# Interface substitutions in an antibody Fv designed against a CBS domain-containing protein

The target was a CBS domain-containing protein from the Terrabacteria group: MSPRAAWRLESLGFTQVFDYTAGKADWFAFGLPAEGKLAELPRAGEAARRDVPTCRLTERVGDVRTRVEAAGWDTCLVVNEEGVVLGRLRAEALGADAAALVETIMEPGPTTIRPNTLLEAITTRMQARKVDSVVVSTSDGRLVGVLFRSDAARRLADVQGASEGGV

The starting Fv comprised a heavy chain (HC) and a light chain (LC), each numbered sequentially: VH: EVQLVQSGAEVKKPGESLKISCKGSGYTSTIGFIGWVRQMPGKGLEWMGIILILSSVTRYSPSFQGQVTISADKSITTAYLQWSSLKASDTAMYYCARLRKSGGEVEAHWGQGTLVTVSS VL: DIVMTQTPLSSPVTLGQPASISCRSSQSLDVPFVPPSRYWLQQRPGQPPRLLIYEVFIRASGVPDRFSGSGAGTDFTLKISRVEAEDVGVYYCMQKSVTTWTFGGGTKVEIK

This is the structural model for those sequences.
Amino acid sequence: MSPRAAWRLESLGFTQVFDYTAGKADWFAFGLPAEGKLAELPRAGEAARRDVPTCRLTERVGDVRTRVEAAGWDTCLVVNEEGVVLGRLRAEALGADAAALVETIMEPGPTTIRPNTLLEAITTRMQARKVDSVVVSTSDGRLVGVLFRSDAARRLADVQGASEGGV
Amino acid sequence: EVQLVQSGAEVKKPGESLKISCKGSGYTSTIGFIGWVRQMPGKGLEWMGIILILSSVTRYSPSFQGQVTISADKSITTAYLQWSSLKASDTAMYYCARLRKSGGEVEAHWGQGTLVTVSS
Amino acid sequence: DIVMTQTPLSSPVTLGQPASISCRSSQSLDVPFVPPSRYWLQQRPGQPPRLLIYEVFIRASGVPDRFSGSGAGTDFTLKISRVEAEDVGVYYCMQKSVTTWTFGGGTKVEIK
């Protein structure tokens, strides 16, 4: 009996396959907030970068760092086949022996936040703790993306500028 | 502070070989890529290819595939651009450049350029 | 396969006046959930290029706020609100896909 794998994207704000969606966007919120949306406060999921490289426990560092370098990043998130975040590889780990398994060199269990976390609240916490980025995941730990403090600050300034300008 | 320092200007004859270098310094990590860019006299920028420094994987522009060789020595953080047989049409300024996302920012560094003159 | 077309080819500007440079790509560069890898470079006479704007809108470190970027889809613009003598040079738009770079043809800004 030949198993046929069928992948379905589920819409809970986390409809992307980790690497990329090539089809119709499940996600429309990249334009300026329309006039009808000025009352909605921006959330972490909206500002998170979804193009963070990912890898699996059983991969070798040599293959992973090729993807990370090509993407222009310096870090990678380790996920399982459900997309649950298991760990992180930093630039130093990506420079290790090409034959090393991800599982043996990763930093396990990064701190995560929910995509519905208020952007202003998390930005304040990141500034106070001097943290440059945080992983965004679902309640069951599935990767959404990485929120950078600089991107969060820019998004908040854009929203405040549009609101104050009355344009 | 990150710097890319290229080898000095070259004056060559057609048919000679040449290897020019782009040495990086001031990196906190060697992960990333170096791109090579040609600028012919009075012309715009042309992408030639890139190398992923740590992986040694190369990609070439279709116009330059088979015309040049891009390589790197990660132990000294140096990328190379090489011709086996120069032509007069290779007379140009050659730049290396590095673009990298770090901490949500894009950092870009360009070498000072290497002028290659190929004439008989 | 992406072609980047810049206009104008030359922009003579009176000192202190604005300049506007347009770049059009042959294909939409929008990918949902991914910031577009769209850049503006400045090349002063006799110098290597330098980064001015990345991801369409964001000024690189040390770039004066008289430079701004805008655009979406196939159309992107660099504006200089008040041109200064040090702004003389050639400006390039650039796009990066995963490993491929594409440059526009360049726009010469000069003081008249």
């Amino acid at each position: 009996m030949s198993p046929r794998a069928a992948w379905r994207l589920e819409s809970l704000g986390f409809t992307q396959v980790f690497d990329y969606t090539a089809g119709k966007a499940d996600w429309f919120a990249f334009g300026l907030p329309a006039e009808g949306k000025l009352a909605e406060l921006p959330r972490a999921g909206e500002a998170a970068r979804r193009d963070v490289p990912t890898c699996r426990l059983t991969e070798r560092v040599g293959d992973v760092r090729t993807r990370v370098e090509a993407a222009g990043w310096d870090t990678c998130l380790v996920v399982n086949e459900e997309g649950v975040v298991l760990g992180r590889l930093r630039a130093e780990a990506l420079g290790a022996d090409a034959a090393a398994l991800v599982e043996t060199i990763m930093e396990p269990g990064p701190t995560t936040i929910r995509p519905n976390t208020l952007l202003e609240a998390i930005t304040t916490r990141m500034q106070a703790r001097k943290v440059d980025s945080v992983v965004v995941s679902t309640s069951d730990g599935r990767l959404v993306g990485v929120l950078f403090r600089s991107d969060a600050a820019r998004r908040l300034a854009d929203v405040q500028g549009a609101s104050e300008g009355g344009v | 502070e990150v710097q890319l320092v290229q080898s000095g200007a070259e004056v060559k004859k057609p048919g000679e070989s040449l290897k020019i270098s782009c040495k990086g310094s001031g990196y906190t990590s060697t992960i990333g890529f170096i791109g090579w860019v040609r600028q012919m006299p009075g012309k715009g920028l042309e992408w030639m290819g890139i190398i992923l420094i740590l992986s040694s994987v190369t990609r070439y522009s279709p116009s330059f595939q088979g015309q040049v060789t891009i390589s790197a020595d990660k132990s000294i953080t140096t990328a190379y651009l090489q011709w086996s047989s120069l032509k007069a049409s290779d007379t140009a300024m050659y730049y290396c450049a590095r673009l990298r996302k770090s901490g949500g920012e894009v950092e870009a560094h360009w070498g000072q350029g290497t002028l290659v003159t190929v004439s008989s | 396969d992406i072609v980047m077309t810049q206009t104008p080819l030359s922009s003579p500007v009176t000192l202190g006046q604005p300049a506007s440079i347009s770049c059009r790509s042959s294909q939409s560069l929008d990918v949902p959930f991914v910031p577009p890898s769209r850049y503006w470079l400045q090349q002063r006479p006799g110098q290597p290029p330098r980064l001015l704007i990345y991801e369409v809108f964001i000024r690189a470190s040390g770039v004066p706020d008289r430079f701004s970027g805008s655009g979406a889809g196939t159309d992107f613009t660099l504006k200089i609100s008040r041109v200064e003598a040090e702004d003389v040079g050639v400006y390039y738009c650039m796009q990066k896909s995963v490993t491929t770079w594409t440059f526009g043809g360049g726009t010469k800004v000069e003081i008249k």

All structures and effects on binding described here were predicted computationally, and none was measured.

## The heavy-chain H1 and H3 loops

The mutant HC p.Ile31Leu was a poorer predicted binder than the starting design. In CDR-H1, Ile31 had rested against target Glu69, Asp74 and Leu94, whereas the leucine mutant could not be placed reliably. Because the two side chains are equal in size and similarly hydrophobic, the difference probably lay in shape, with branching at the β-carbon better suited to this site. The starting design remained the current lead.

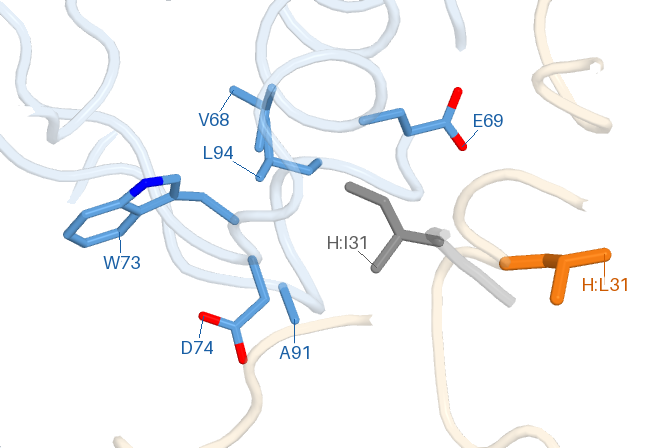
HC p.Ile31Leu near target Glu69, Asp74 and Leu94, with the old side chain in gray, the new one in orange and target residues in blue. Throughout, dashed lines are the polar contacts of just the one model drawn; the text counts only contacts that most of the models share.

HC p.Gly104Tyr scored far below the current lead. The backbone of this CDR-H3 glycine had formed a hydrogen bond with target Arg49, and no dependable complex emerged with tyrosine. Glycine occupies little space and permits backbone angles that other residues resist, so an aromatic ring may have crowded the site or distorted the loop.

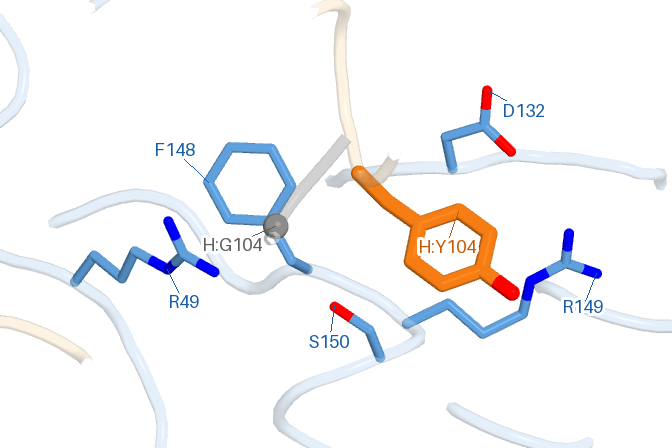
HC p.Gly104Tyr beside target Arg49, Phe148 and Ser150.

HC p.Lys101Arg gave a better predicted binder and became the current lead. Lys101, also in CDR-H3, had brought its positive charge close to target Arg49 without any compensating contact. Arginine retained that unfavorable pairing, but lay against target Arg49, Trp73 and Phe148 and formed a main-chain hydrogen bond with the backbone of target Gly72. Its flat guanidinium group probably suited the aromatic surroundings better than the amine of lysine, enough to offset the loss of the bond between HC Gly104 and target Arg49.

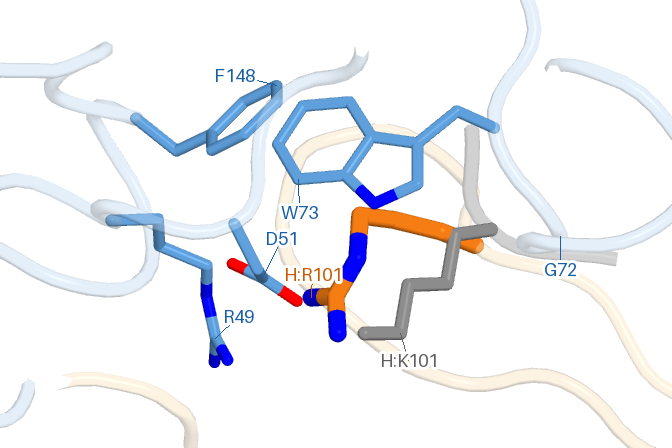
HC p.Lys101Arg among target Arg49, Gly72, Trp73 and Phe148.

On this background, HC p.Thr30Val scored below the current lead. Thr30 in CDR-H1 had only grazed target Glu69, and the position of the valine mutant was uncertain, so the contacts offered little explanation. Valine preserves the shape of threonine while replacing its hydroxyl with a methyl group, which suggested that polarity was useful here.

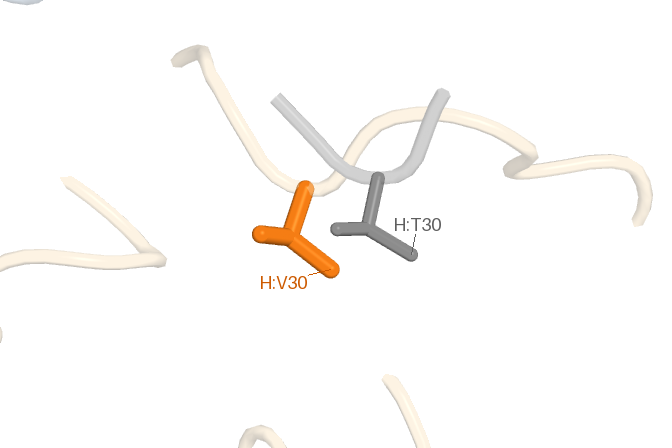
HC p.Thr30Val, with no target residue close enough to be drawn.

## The H2 loop and the wider interface

With HC p.Ser55Asp, the Fv was a far better predicted binder, and the substitution was carried forward. Ser55 in CDR-H2 had been hydrogen-bonded to Thr66 and Glu69 on a target helix. Aspartate exchanged these interactions for a salt bridge with Arg65 of the same helix, and this charge pairing plausibly drove the gain.

CDR-H1 also settled differently. HC Thr30 acquired a hydrogen bond to target Glu69, and HC Phe33 came to rest on target Glu69 and Ala70. In return, HC Ile31 lost contact with target Glu69 and Leu94, and the HC Gly32 backbone released its bond to that glutamate.

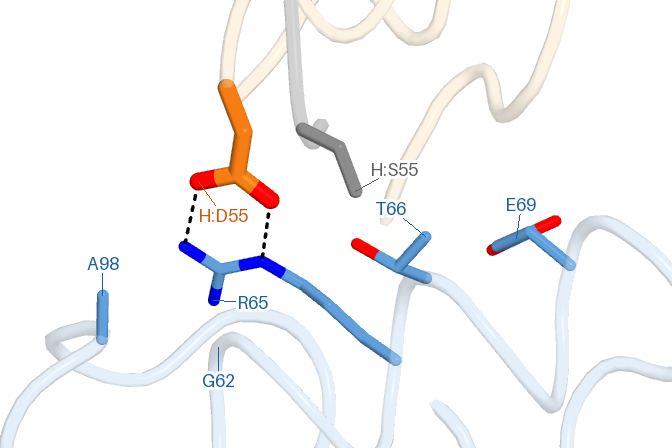
HC p.Ser55Asp alongside target Arg65, Thr66 and Glu69.

The double mutant HC p.Leu52Phe/LC p.Phe33Tyr scored far below the new current lead. HC Leu52 had covered target Thr66 and Glu69, and phenylalanine extended this contact to Arg65. In CDR-L1, LC Phe33 had touched target Phe14 and Arg50; tyrosine kept only the latter, adding a hydrogen bond between their backbones. Elsewhere, HC Ser29 left target Ala91, and LC Val98 replaced LC Thr99 against target Ala70. These modest exchanges did not readily explain so large a decline, and neither substitution could be singled out.

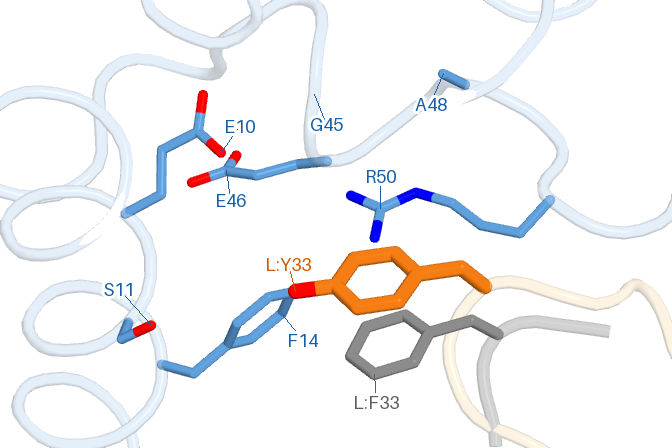
LC p.Phe33Tyr near target Phe14, Glu46 and Arg50.

The reversion HC p.Arg101Lys produced a poorer predicted binder. Lysine remained near the like charge of target Arg49 but gave up the packing against target Arg49, Trp73 and Phe148, as well as the backbone bond to Gly72. LC Thr99 also lost contact with target Ala70. The preference for arginine thus held in a second background, implying that its shape mattered beyond its charge, and it was retained.

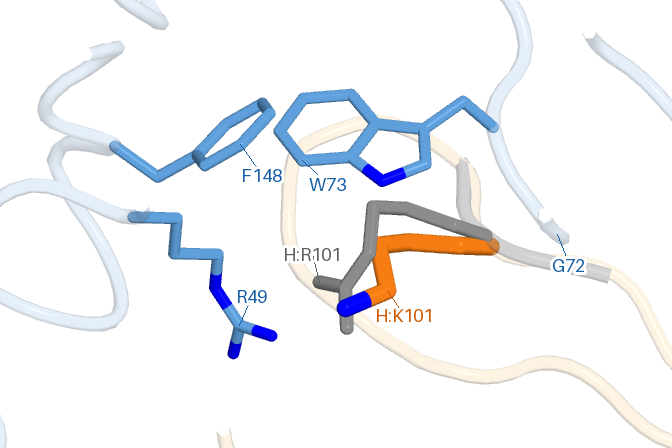
HC p.Arg101Lys with target Arg49, Gly72, Trp73 and Phe148.

HC p.Thr30Val/HC p.Asp55Tyr was a far poorer predicted binder than the current lead. It removed both the hydroxyl that bonded to target Glu69 and the carboxylate that paired with target Arg65, and it yielded no trustworthy binding geometry. Loss of polar anchoring to the helix was a likely cause. Valine had already been unfavorable alone, but the share of each substitution in this mutant was unresolved.

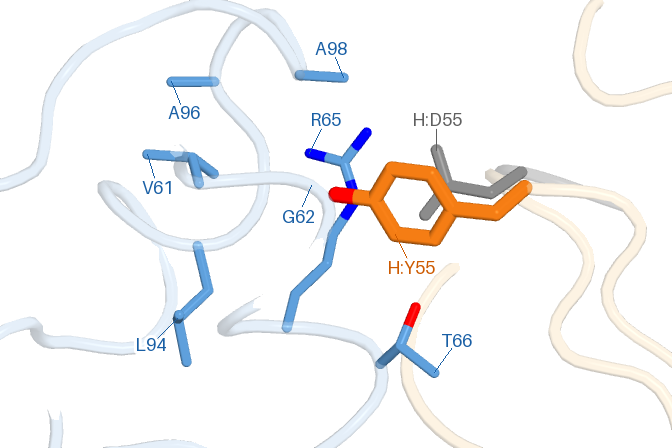
HC p.Asp55Tyr near target Gly62, Arg65 and Thr66, with the mutant laid onto the earlier design's pose.

Combining HC p.Ser29Leu/HC p.Leu52Arg gave a mutant that scored far below the current lead. Ser29 had sat against target Ala91, and Leu52 against target Thr66 and Glu69; the new contacts could not be established. Leucine may have been too bulky for the serine site, while arginine would have introduced a long, positive side chain near target Arg65. Either effect could have contributed.

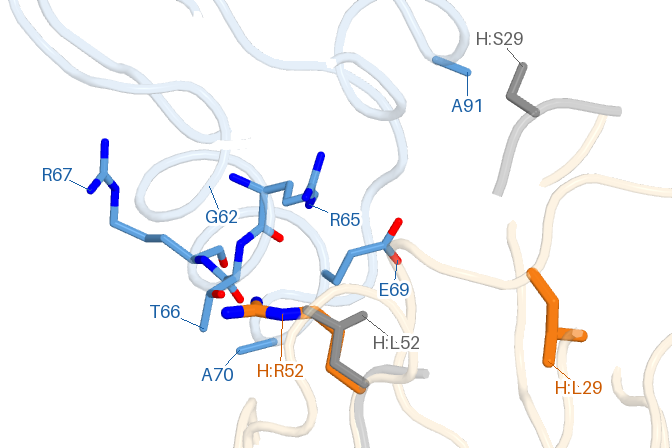
HC p.Ser29Leu/HC p.Leu52Arg laid onto the earlier design's pose, with target Arg65, Thr66, Glu69 and Ala91.

The pair HC p.Leu54Phe/LC p.Phe33Gly made a far poorer predicted binder. In the current lead, HC Leu54 lay along target Arg65, and LC Phe33 met target Phe14 and Arg50. The mutant had no well-defined placement. A rigid ring might have fitted poorly next to the HC Asp55 salt bridge, and glycine removed an aromatic surface from CDR-L1, but these possibilities could not be separated.

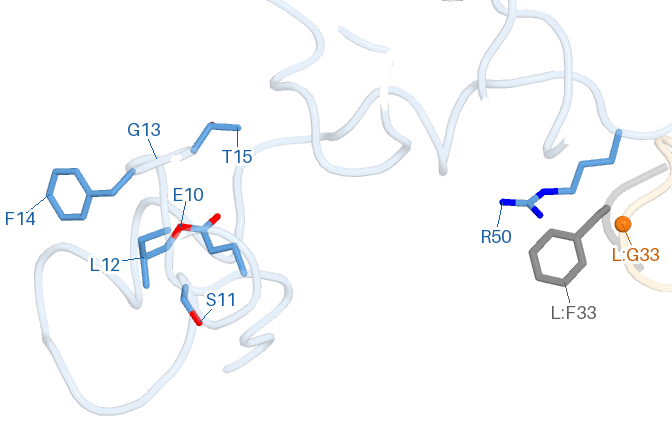
LC p.Phe33Gly near target Phe14 and Arg50.

## The H1 contact with target Glu69 and Ala70

HC p.Phe33Leu scored below the current lead. The heavy-chain phenylalanine had spanned target Glu69 and Ala70, whereas leucine reached only Ala70, and a salt bridge between HC Arg100 and target Glu69 disappeared. HC Thr30 gained packing against target Glu69 and Leu94, and HC Gly32 recovered its backbone bond to the glutamate, but these changes evidently did not compensate. The broader ring may have helped to hold target Glu69 in position for its charged partner.

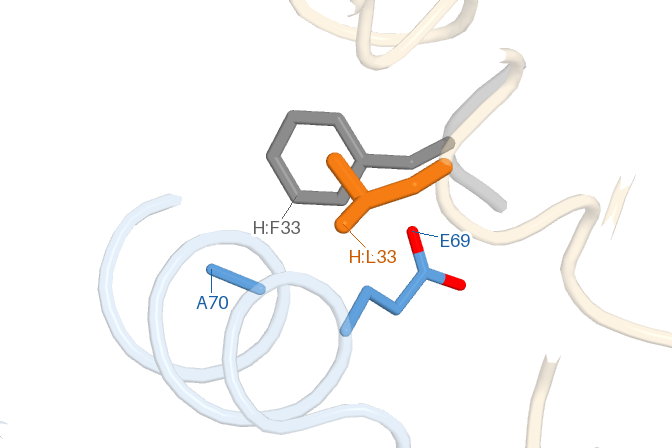
HC p.Phe33Leu at target Glu69 and Ala70, with the old binder laid onto the new pose.

At the same position, HC p.Phe33Asn was a far poorer predicted binder than the current lead. With a small polar amide replacing the ring that had covered target Glu69 and Ala70, the complex could not be modelled with confidence. The order of phenylalanine, then leucine, then asparagine was consistent with a need for broad nonpolar surface, and phenylalanine was kept.

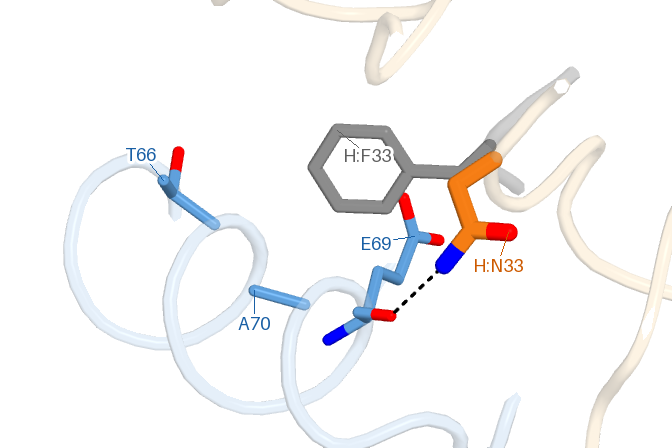
HC p.Phe33Asn beside target Thr66, Glu69 and Ala70.

## The light-chain loops and the H2 contacts

LC p.Ile58Tyr/LC p.Val98Glu scored above the current lead, and both substitutions were carried forward. In CDR-L2, tyrosine lay against target Arg154, as isoleucine had done; in CDR-L3, glutamate, like valine, only brushed target Ala70. The HC Gly104 backbone gained a hydrogen bond to target Arg154, and LC Phe33 gained contact with target Glu46 and a main-chain bond to Arg50, although HC Arg101 lost target Phe148. An aromatic ring is a favorable partner for arginine, which made tyrosine a plausible contributor, but neither substitution was tested alone.

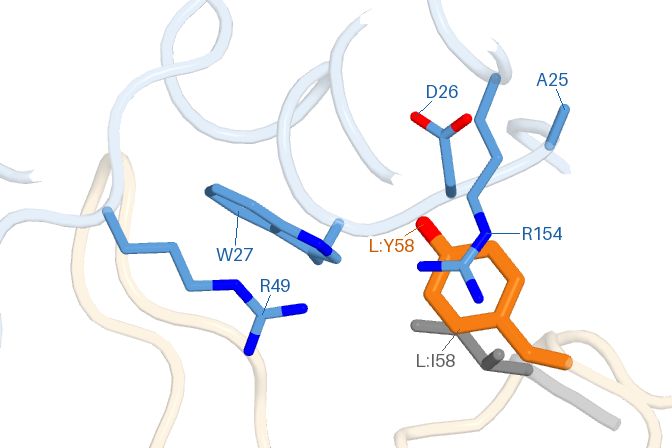
LC p.Ile58Tyr with target Trp27, Arg49 and Arg154.

Relative to this current lead, HC p.Leu52Phe/LC p.Phe33Gly was a far poorer predicted binder. HC Phe52 again added target Arg65 to the leucine's contacts with Thr66 and Glu69. LC Gly33 lost the packing against target Glu46 and Arg50, together with the backbone bond, and only skimmed Arg50 and Asp51. The Fv shifted, separating HC Ser29 from target Ala91 and breaking the bond from HC Thr30 to target Glu69. Added bulk in one loop and lost support in another may have unseated it, although their individual effects remained unknown.

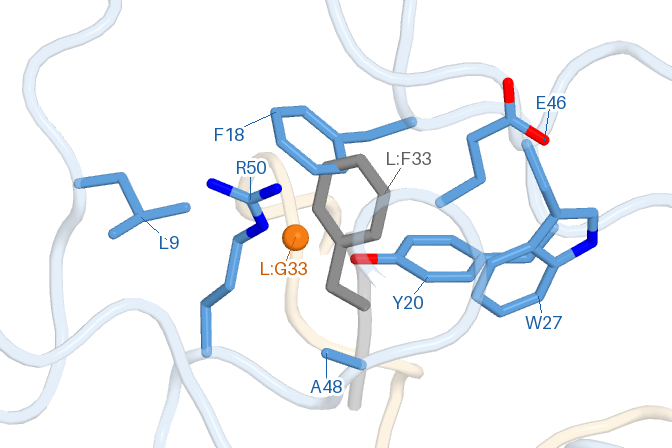
LC p.Phe33Gly near target Glu46, Ala48 and Arg50.

HC p.Asp55His scored far below the current lead. Histidine, which is larger and mostly neutral, could not reproduce the salt bridge to target Arg65, and no reliable arrangement of the complex was found. Together with the serine and tyrosine variants, this pointed to a preference for a compact, negatively charged side chain.

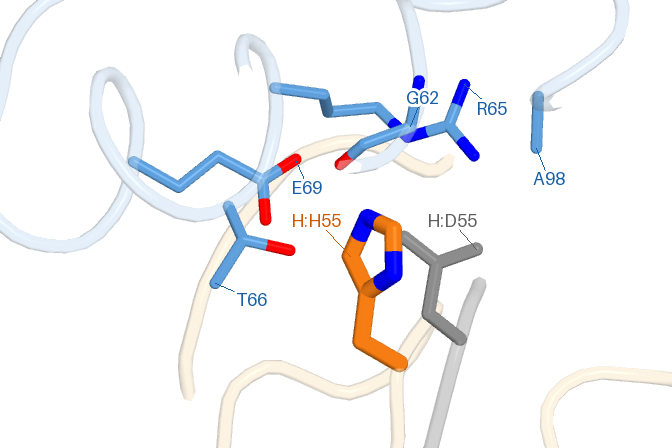
HC p.Asp55His alongside target Arg65, Thr66 and Glu69.

## The interface as a whole

The best design carried HC p.Ser55Asp/HC p.Lys101Arg/LC p.Ile58Tyr/LC p.Val98Glu. It was a far better predicted binder than the starting Fv, and its interface was modelled with confidence.

Its sequence was: VH: EVQLVQSGAEVKKPGESLKISCKGSGYTSTIGFIGWVRQMPGKGLEWMGIILILDSVTRYSPSFQGQVTISADKSITTAYLQWSSLKASDTAMYYCARLRRSGGEVEAHWGQGTLVTVSS VL: DIVMTQTPLSSPVTLGQPASISCRSSQSLDVPFVPPSRYWLQQRPGQPPRLLIYEVFYRASGVPDRFSGSGAGTDFTLKISRVEAEDVGVYYCMQKSETTWTFGGGTKVEIK

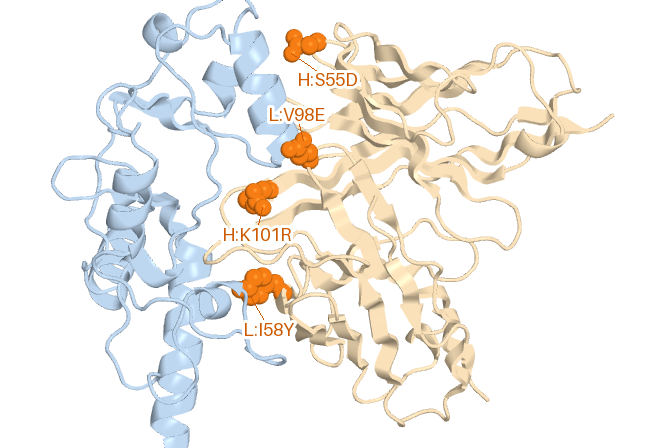
The final complex, with the target in pale blue, the binder in pale orange and side chains that differ from the start as orange spheres.

The predictions favored a binder that engaged the target helix from Arg65 to Ala70 with both polar and nonpolar groups. The clearest preferences were for aspartate at HC 55, opposite target Arg65, and phenylalanine at HC 33, across target Glu69 and Ala70. HC Thr30 and HC Arg100 supplied polar partners for that glutamate, while HC Leu52 and HC Leu54 lined the helix. Beside target Trp73, arginine was preferred to lysine at HC 101. On the light chain, the favored design placed LC Phe33 against target Arg50, LC Tyr58 against target Arg154 and LC Glu55 opposite target Arg49, though their separate contributions were not established.

The predictions argued against losing the charge at HC 55, the ring at HC 33 or the hydroxyl at HC 30, and against leucine at HC 31 or tyrosine at HC 104. Larger residues at HC 29, 52 and 54 and replacements of LC Phe33 were also disfavored, on the less direct evidence of double mutants.